# Sequence variants of an antibody Fv against a VapC family toxin

The starting design is an antibody Fv modelled against a largely helical face of a type II toxin-antitoxin system VapC family toxin from Phyllobacteriaceae. All structures and outcomes here are computed, and none has been measured.

Target sequence: MIVDASAIVAFVMKEEGSGIYEPYLFSDTVPLFISAVNWWEVHARITRHDKPDVTRSLQFFQRGTRLKFVAVDKDQTNMAIEAFRRFGKGHHPAKLNLGDCFAYALAKVRNEPLLFKGNDFHHTDVRAAL

Starting design: VH: QVQLQESGPGLVKPSETLSLTCTVSGFTSDLNIDHWVRQAPGKGLEWLGVIFSDVQDHYNTPFTSRLTISVDTSKNQFSLKLSSVTAADTAVYYCARRVLQRDIHWGQGTLVTVSS VL: EIVLTQSPDFQSVTPKEKVTITCRASQSVSNHLHWYQQKPDQSPKLLIKHATTLISGIPSRFSGSGSGTDFTLTINSLEAEDAATYYCQQRGAIPYTFGQGTKLEIK

The predicted pose of the binder on its target:
């Protein structure tokens, strides 16, 4: 299973409805992978928020999760470029951003479902984990 | 062997606060997911809430205004406070602890009666 | 909230028979469905985690199946000690929920 930054941030910040992500984020049966780009996004958003409780929630997640980081390679980069052409400029120019394209790319390259919050990926051919 | 034991008053007056403590022995961790569950006499199990370590607490919808779960890591304990109780809060109360990526362990339960 | 509906609510069963208990979720919970046994005046006992994984120390006559919304607990050859109430629990979304329970009695 591939995870987008949006699902992790939703849990860590206790966003409304985020309780549906916890069992997937802490699964002991399904390996969880994240692109290095999306991991950077998680930290960038938590740093900008700058609240002790949120920082401690991220630390709890990091210690408790079986999250595996995936370095960006050429195959992922090419897939992310294609994702931007198809979904970044369609009906809405800002539909997929940089991080979204790399989350999409990792999910497509590995042929795995993507865990995310929001509507961005529903207009793509990526399989949703939820 | 991991053991959980609920403790607190068995009788609580209406409108007061029900307060229970779960003491965990035989194991310590900082990656705990701690639950409270109750069961009214002759009824099914009702999940009350959870706390992830000491940082993220979540409550079942009917209890969001009345229920607080807290952790004392130095004593390996977690606690429940349910305010403004009525006879409908009479139940056996169970604590349960799951350490991440391990199986859940349950306490033996304690009956709390809400009566004048 | 995800509602879990168990079937049947009650069953009286002859020893050695096969027993099937179902749990239906109002929304998909993937494999985040767990089965408990509760005997009178006892705490719930975890039998099966993640829909299909038998807990260490639980007799092999117990098995679980299903994924998504439809789940089954099976007792292949019922023993007298299996008389209890059985609950499914989902931990696929907060708030976590239990089914209403299935009471098994021995004929």
């Amino acid at each position: 299973m591939i995870v987008d930054a949006s699902a992790i941030v939703a849990f860590v910040m206790k966003e409304e409805g985020s309780g549906i992500y916890e069992p997937y984020l802490f699964s002991d049966t399904v390996p969880l992978f994240i692109s290095a780009v999306n991991w950077w996004e998680v930290h960038a958003r938590i740093t900008r928020h700058d609240k002790p409780d949120v920082t401690r929630s991220l630390q709890f997640f990091q210690r408790g999760t079986r999250l595996k980081f995936v370095a960006v390679d050429k195959d992922q980069t090419n897939m992310a470029i294609e994702a931007f052409r198809r979904f970044g400029k369609g009906h809405h120019p800002a539909k997929l951003n940089l991080g979204d394209c790399f989350a999409y790319a990792l999910a497509k390259v590995r042929n795995e479902p993507l865990l995310f919050k929001g509507n961005d990926f529903h207009h793509t051919d990526v399989r949703a984990a939820l | 062997q991991v053991q959980l034991q609920e403790s607190g008053p068995g009788l609580v007056k209406p409108s007061e606060t029900l307060s229970l403590t779960c003491t965990v022995s035989g194991f310590t961790s900082d990656l705990n997911i701690d639950h409270w569950v109750r069961q009214a006499p002759g009824k099914g199990l009702e999940w009350l809430g959870v706390i992830f370590s000491d940082v993220q607490d979540h409550y079942n919808t009917p209890f969001t205004s009345r229920l607080t779960i807290s952790v004392d890591t130095s004593k390996n304990q977690f606690s429940l406070k349910l305010s403004s109780v009525t006879a409908a809060d009479t139940a056996v109360y169970y604590c349960a602890r799951r350490v991440l990526q391990r199986d859940i362990h349950w306490g033996q339960g304690t009956l709390v009666t809400v009566s004048s | 909230e995800i509602v879990l509906t168990q079937s049947p609510d009650f069953q009286s069963v002859t020893p050695k028979e096969k027993v099937t208990i179902t749990c239906r979720a109002s929304q998909s919970v993937s494999n985040h469905l767990h089965w408990y046994q509760q005997k009178p005046d006892q705490s719930p006992k975890l039998l099966i985690k993640h829909a299909t994984t038998l807990i260490s120390g639980i007799p092999s006559r117990f098995s679980g199946s299903g994924s998504g919304t439809d789940f089954t607990l099976t007792i292949n050859s019922l023993e007298a000690e299996d008389a209890a109430t059985y609950y499914c629990q989902q931990r696929g979304a907060i708030p976590y929920t239990f089914g209403q329970g299935t009471k098994l009695e021995i004929k």

Residues are numbered sequentially along each chain. Heavy-chain Leu31, Phe52, Ser53 and Leu100 gather around target Phe60, while heavy-chain Asp30, Asp54, Asp57 and Arg98 form salt bridges with target Arg63, Arg56, Lys14 and Glu22, respectively. The light chain mainly covers the target stretch from Gly19 to Tyr24. Each mutation is compared with the working design, the best variant up to that point.

## 1. Heavy-chain Phe52→Asp

With Phe52→Asp, predicted binding suffers severely. The CDR-H2 phenylalanine rests against target Phe11, Glu22 and Phe60, whereas the variant has no reliable pose. Aspartate probably both removes aromatic packing and repels target Glu22.

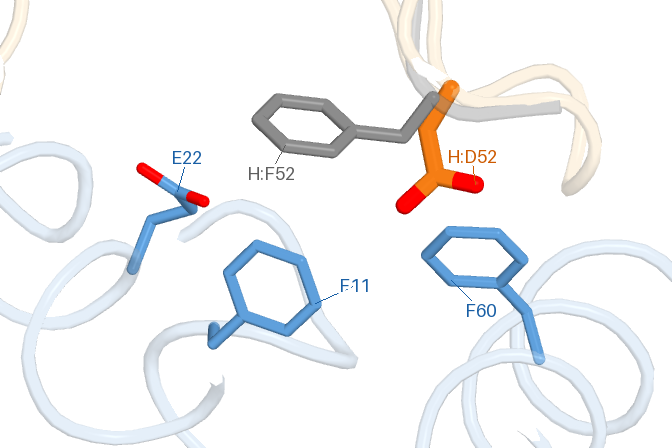
Heavy-chain Phe52→Asp laid onto the earlier design's pose, with the old side chain gray, the new one orange, and target Phe11, Glu22 and Phe60 blue. The close-ups each come from a single predicted structure, whose polar contacts are dashed; the text counts only contacts that most of the models share.

## 2. Heavy-chain Leu31→Val

Computationally, the Fv carrying Leu31→Val binds less well than the working design. Leucine in CDR-H1 lies against target Phe60, Arg63 and Gly64. The variant cannot be placed with confidence, but valine may be too short to span this patch.

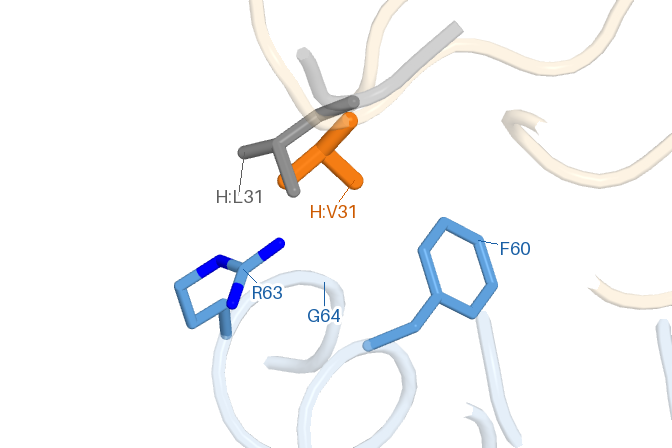
Heavy-chain Leu31→Val with target Phe60, Arg63 and Gly64.

## 3. Heavy-chain Asp57→Lys

Introduced into CDR-H2, Asp57→Lys lowers the predicted affinity. Aspartate holds target Lys14 through a salt bridge and a backbone hydrogen bond. The variant's pose is uncertain, though reversing the charge presumably turns attraction into repulsion.

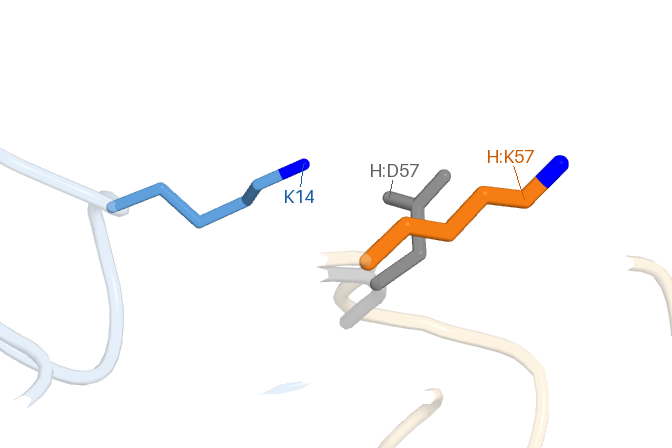
Heavy-chain Asp57→Lys with target Lys14.

## 4. Light-chain His32→Val

With His32→Val, modelled binding suffers. The CDR-L1 histidine meets target Pro23 and Tyr24, and no dependable pose emerges without it. A small branched side chain probably covers these two rings less well.

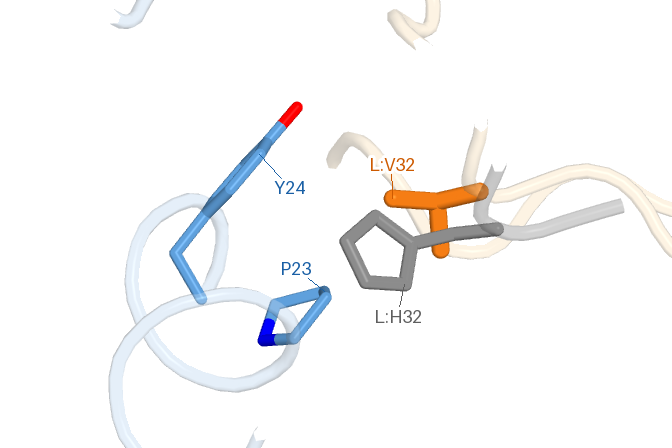
Light-chain His32→Val with target Pro23 and Tyr24.

## 5. Heavy-chain Leu31→Tyr

The Fv carrying Leu31→Tyr is computed to bind far less well than the working design. Leucine's fit against target Phe60, Arg63 and Gly64 gives way to an unresolved pose. Since smaller valine also loses, the site appears selective for leucine's size and shape.

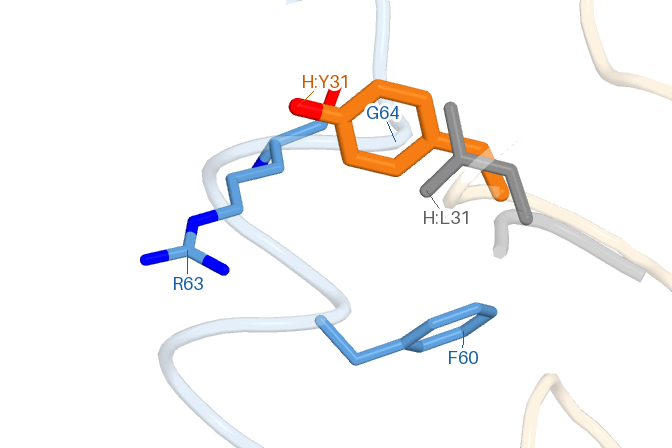
Heavy-chain Leu31→Tyr with target Phe60, Arg63 and Gly64.

## 6. Light-chain Val29→Tyr

Placed in CDR-L1, Val29→Tyr compromises the expected affinity. Valine has no persistent target contact and the variant has no reliable pose, so contacts do not explain the loss. A bulky ring might distort the loop.

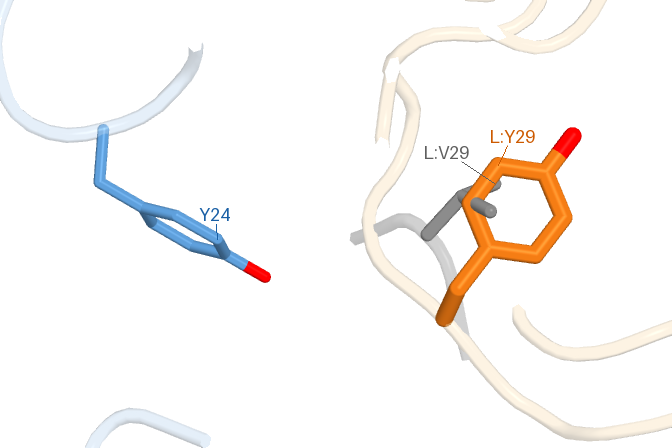
Light-chain Val29→Tyr with target Tyr24.

## 7. Heavy-chain Gln101→Glu

With Gln101→Glu, predicted binding weakens. The CDR-H3 glutamine leans on target Arg66, which might seem to invite an acid, yet the variant's placement is uncertain. Nearby target Asp28 may disfavor a negative charge, or the amide's hydrogen-bond donor may matter.

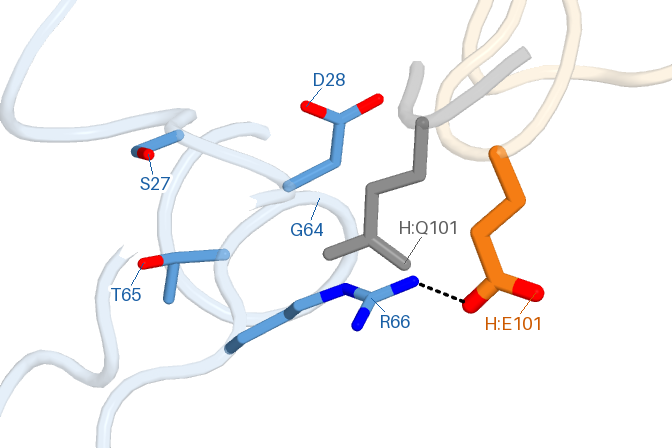
Heavy-chain Gln101→Glu with target Ser27, Asp28, Gly64, Thr65 and Arg66.

## 8. Heavy-chain Leu100→Asn

Computationally, the Leu100→Asn variant binds much less well than the working design. The CDR-H3 leucine nestles against target Phe26, Phe60 and Gly64. Asparagine yields no trustworthy pose, and its polar amide is probably a poor partner for this nonpolar surface.

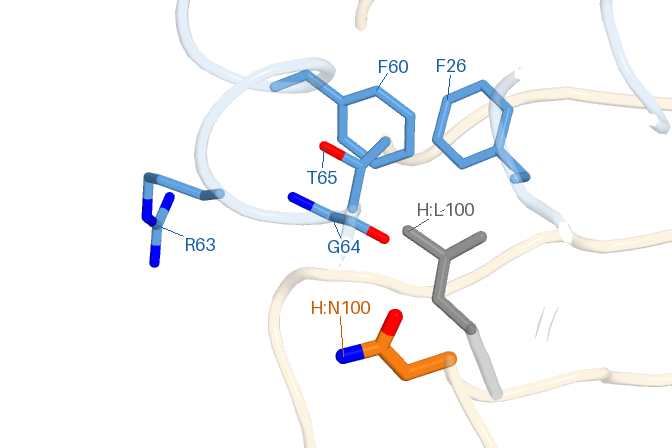
Heavy-chain Leu100→Asn with target Phe26, Phe60, Arg63, Gly64 and Thr65.

## 9. Light-chain Gly92→Ile

Introduced into CDR-L3, Gly92→Ile reduces the predicted affinity. Glycine only grazes target Ile20, Pro23 and Tyr24, and the variant's pose is unresolved. Isoleucine may crowd the interface or strain the loop. The starting sequence remains the working design.

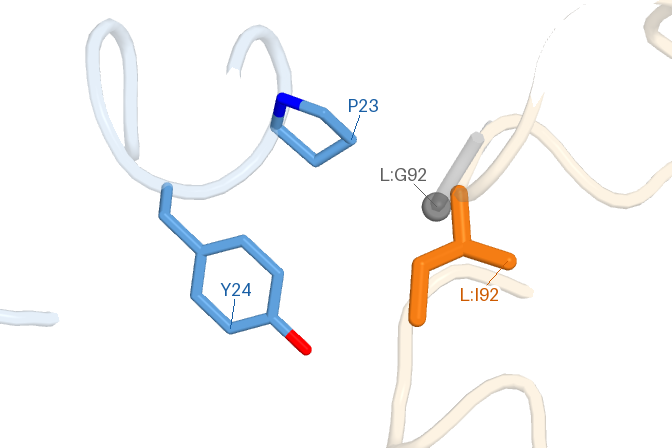
Light-chain Gly92→Ile with target Pro23 and Tyr24.

## 10. Light-chain Ile94→Arg

With Ile94→Arg, predicted binding improves. The CDR-L3 isoleucine contacts only target Gly19. Arginine keeps that contact and adds a backbone-to-backbone hydrogen bond there, along with a salt bridge to target Glu22. Meanwhile, heavy-chain Arg98 loses its own bridge to that glutamate, and heavy-chain Gln101 gains a hydrogen bond to the backbone of target Gly64. The long, basic side chain appears to make this exchange worthwhile, and the mutation is carried forward.

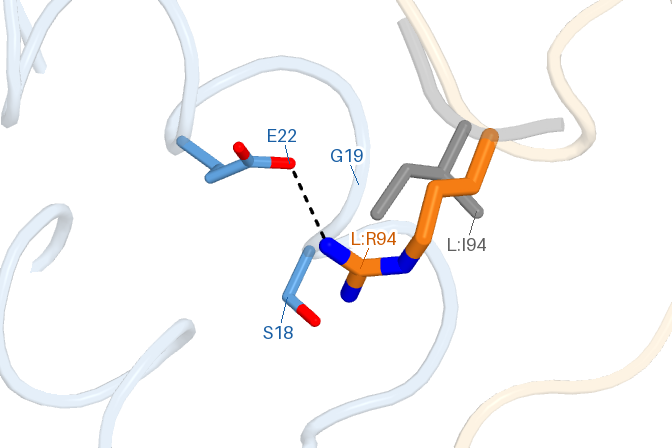
Light-chain Ile94→Arg with target Ser18, Gly19 and Glu22.

## 11. Light-chain Arg91→Tyr

The Fv carrying Arg91→Tyr is computed to bind far better than the working design. Arginine in CDR-L3 scarcely reaches target Pro23, whereas tyrosine packs against it, as aromatic rings often do with proline. Target Phe26 also gains packing from heavy-chain Ile33 and Phe52, and its backbone gains a hydrogen bond from heavy-chain Arg98. These additions seem to outweigh the lost contacts of light-chain Ser30 with target Tyr24 and light-chain Ala93 with target Ile20. The mutation joins the working design.

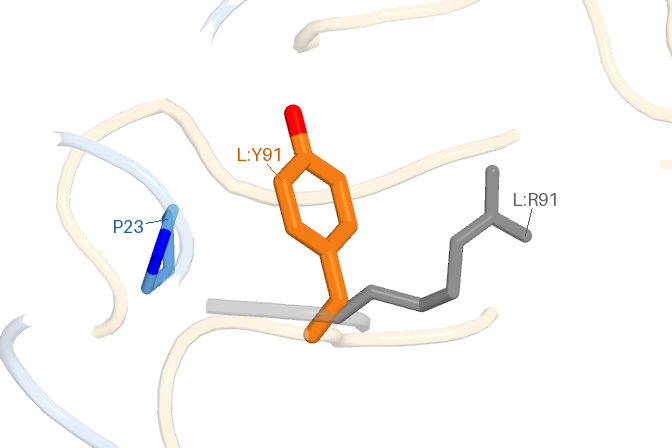
Light-chain Arg91→Tyr with target Pro23.

## 12. Heavy-chain Ile33→Tyr

Placed in CDR-H1, Ile33→Tyr compromises the modelled affinity. Tyrosine trades isoleucine's contact with target Phe26 for packing against target Glu22 and Phe60 and a hydrogen bond to the glutamate. Heavy-chain Phe52 and Arg98 also release target Phe26, and heavy-chain Asp54 loses its bridge to target Arg56. The larger ring apparently costs its neighbors more than it contributes.

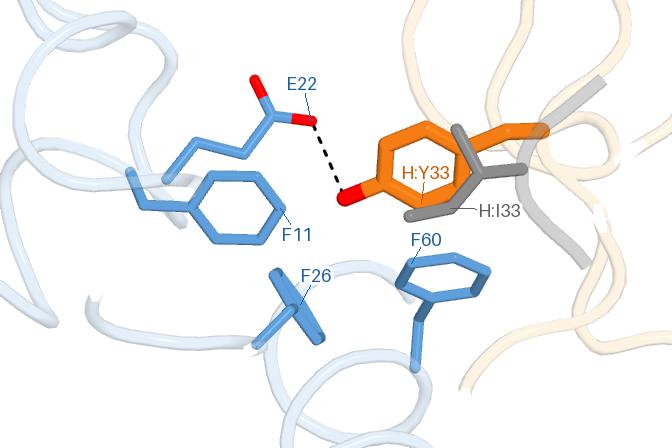
Heavy-chain Ile33→Tyr with target Phe11, Glu22, Phe26 and Phe60.

## 13. Heavy-chain Asp30→Glu

With Asp30→Glu, predicted binding suffers. Both acids form a salt bridge from CDR-H1 to target Arg63, so the contacts leave the difference unexplained. The longer, more flexible glutamate may cost more to hold in place.

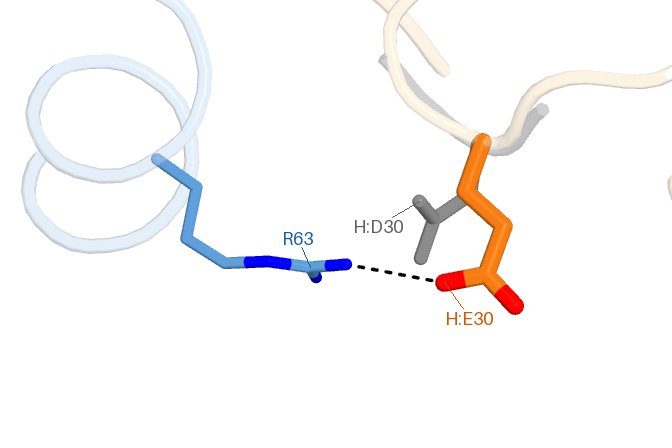
Heavy-chain Asp30→Glu with target Arg63.

## 14. Heavy-chain Ser53→Val

Computationally, the Ser53→Val variant binds far less well than the working design. Either residue touches target Phe60 from CDR-H2. With valine, however, heavy-chain Ile33 loses contact with target Phe26 and heavy-chain Asp54 loses its bridge to target Arg56, suggesting that the added bulk displaces neighboring residues.

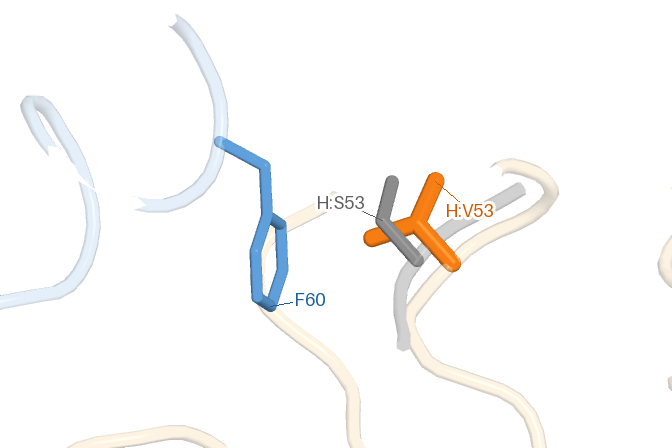
Heavy-chain Ser53→Val with target Phe60.

## 15. Light-chain Arg94→Lys

Introduced into CDR-L3, Arg94→Lys lowers the expected affinity. Lysine keeps the bridge to target Glu22 but lacks arginine's packing against target Gly19 and its current hydrogen bond to target Ser18. Light-chain Ser30 gains a hydrogen bond to target Tyr24, while heavy-chain Ile33 and Val55 lose contact with target Phe26 and Phe60, respectively. Positive charge alone seems insufficient to replace arginine.

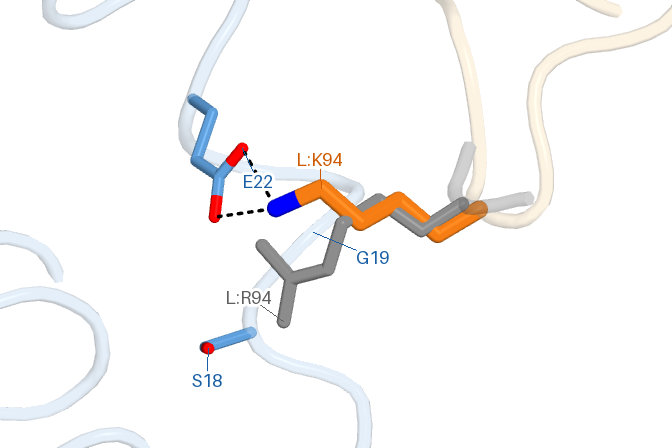
Light-chain Arg94→Lys with target Ser18, Gly19 and Glu22.

## 16. Heavy-chain Asp103→His

With Asp103→His, predicted binding is essentially unaffected. The CDR-H3 aspartate sits near the like charge of target Asp28. Histidine removes that pairing but makes no lasting target contact, suggesting that any repulsion is minor. The working design keeps aspartate.

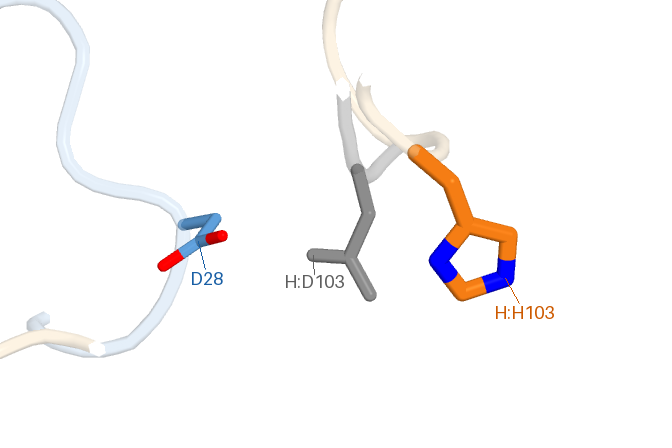
Heavy-chain Asp103→His with target Asp28.

## 17. Heavy-chain Asn32→Val

The Fv carrying Asn32→Val is computed to bind better than the working design. Both residues merely brush target Phe60, and light-chain Arg94 loses its hydrogen bond to target Ser18, so contacts do not account for the gain. Valine may help settle the shape of CDR-H1. The mutation is kept.

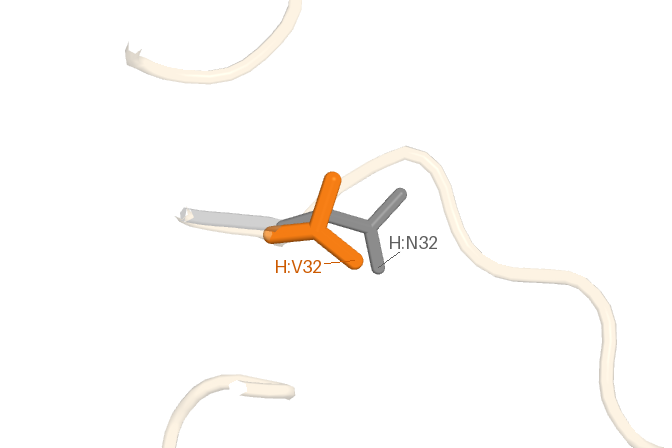
Heavy-chain Asn32→Val, with no target residue close enough to be drawn.

## The final design and what the target favors

The best design combines light-chain Ile94→Arg and Arg91→Tyr with heavy-chain Asn32→Val. It has a confidently modelled interface and is predicted to bind far better than the starting design.

Final design: VH: QVQLQESGPGLVKPSETLSLTCTVSGFTSDLVIDHWVRQAPGKGLEWLGVIFSDVQDHYNTPFTSRLTISVDTSKNQFSLKLSSVTAADTAVYYCARRVLQRDIHWGQGTLVTVSS VL: EIVLTQSPDFQSVTPKEKVTITCRASQSVSNHLHWYQQKPDQSPKLLIKHATTLISGIPSRFSGSGSGTDFTLTINSLEAEDAATYYCQQYGARPYTFGQGTKLEIK

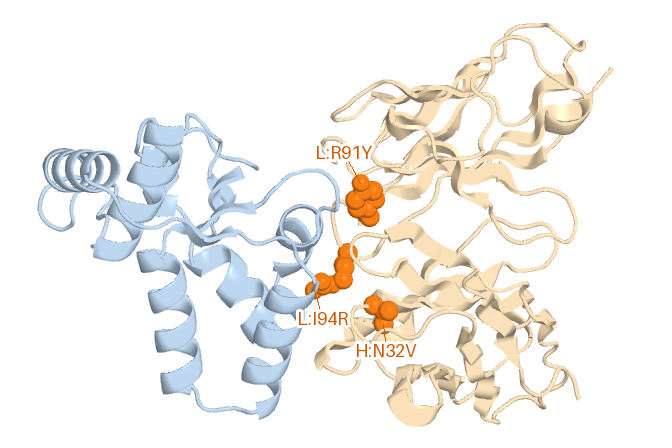
The final complex, with the target pale blue, the Fv pale orange and the side chains that differ from the start as orange spheres.

The predictions favor a nonpolar core over target Phe11, Phe26 and Phe60, built from aromatic heavy-chain Phe52 and aliphatic heavy-chain Leu31 and Leu100. Around it, the heavy chain does best with a small serine at 53, isoleucine at 33 and valine at 32. Target Pro23 appears to prefer rings, supplied by light-chain His32 and Tyr91.

At the edges, the predictions favor complementary charges: heavy-chain aspartates at 30 and 57 facing target Arg63 and Lys14, and light-chain arginine at 94 facing target Glu22. Neutral glutamine is preferred at heavy-chain 101, even beside target Arg66. They disfavor polar replacements in the core, a positive charge facing target Lys14, and added bulk at heavy-chain 31, 33 and 53 or light-chain 29 and 92. Even swaps that preserve charge and salt bridge, as at heavy-chain 30 and light-chain 94, can lower predicted affinity.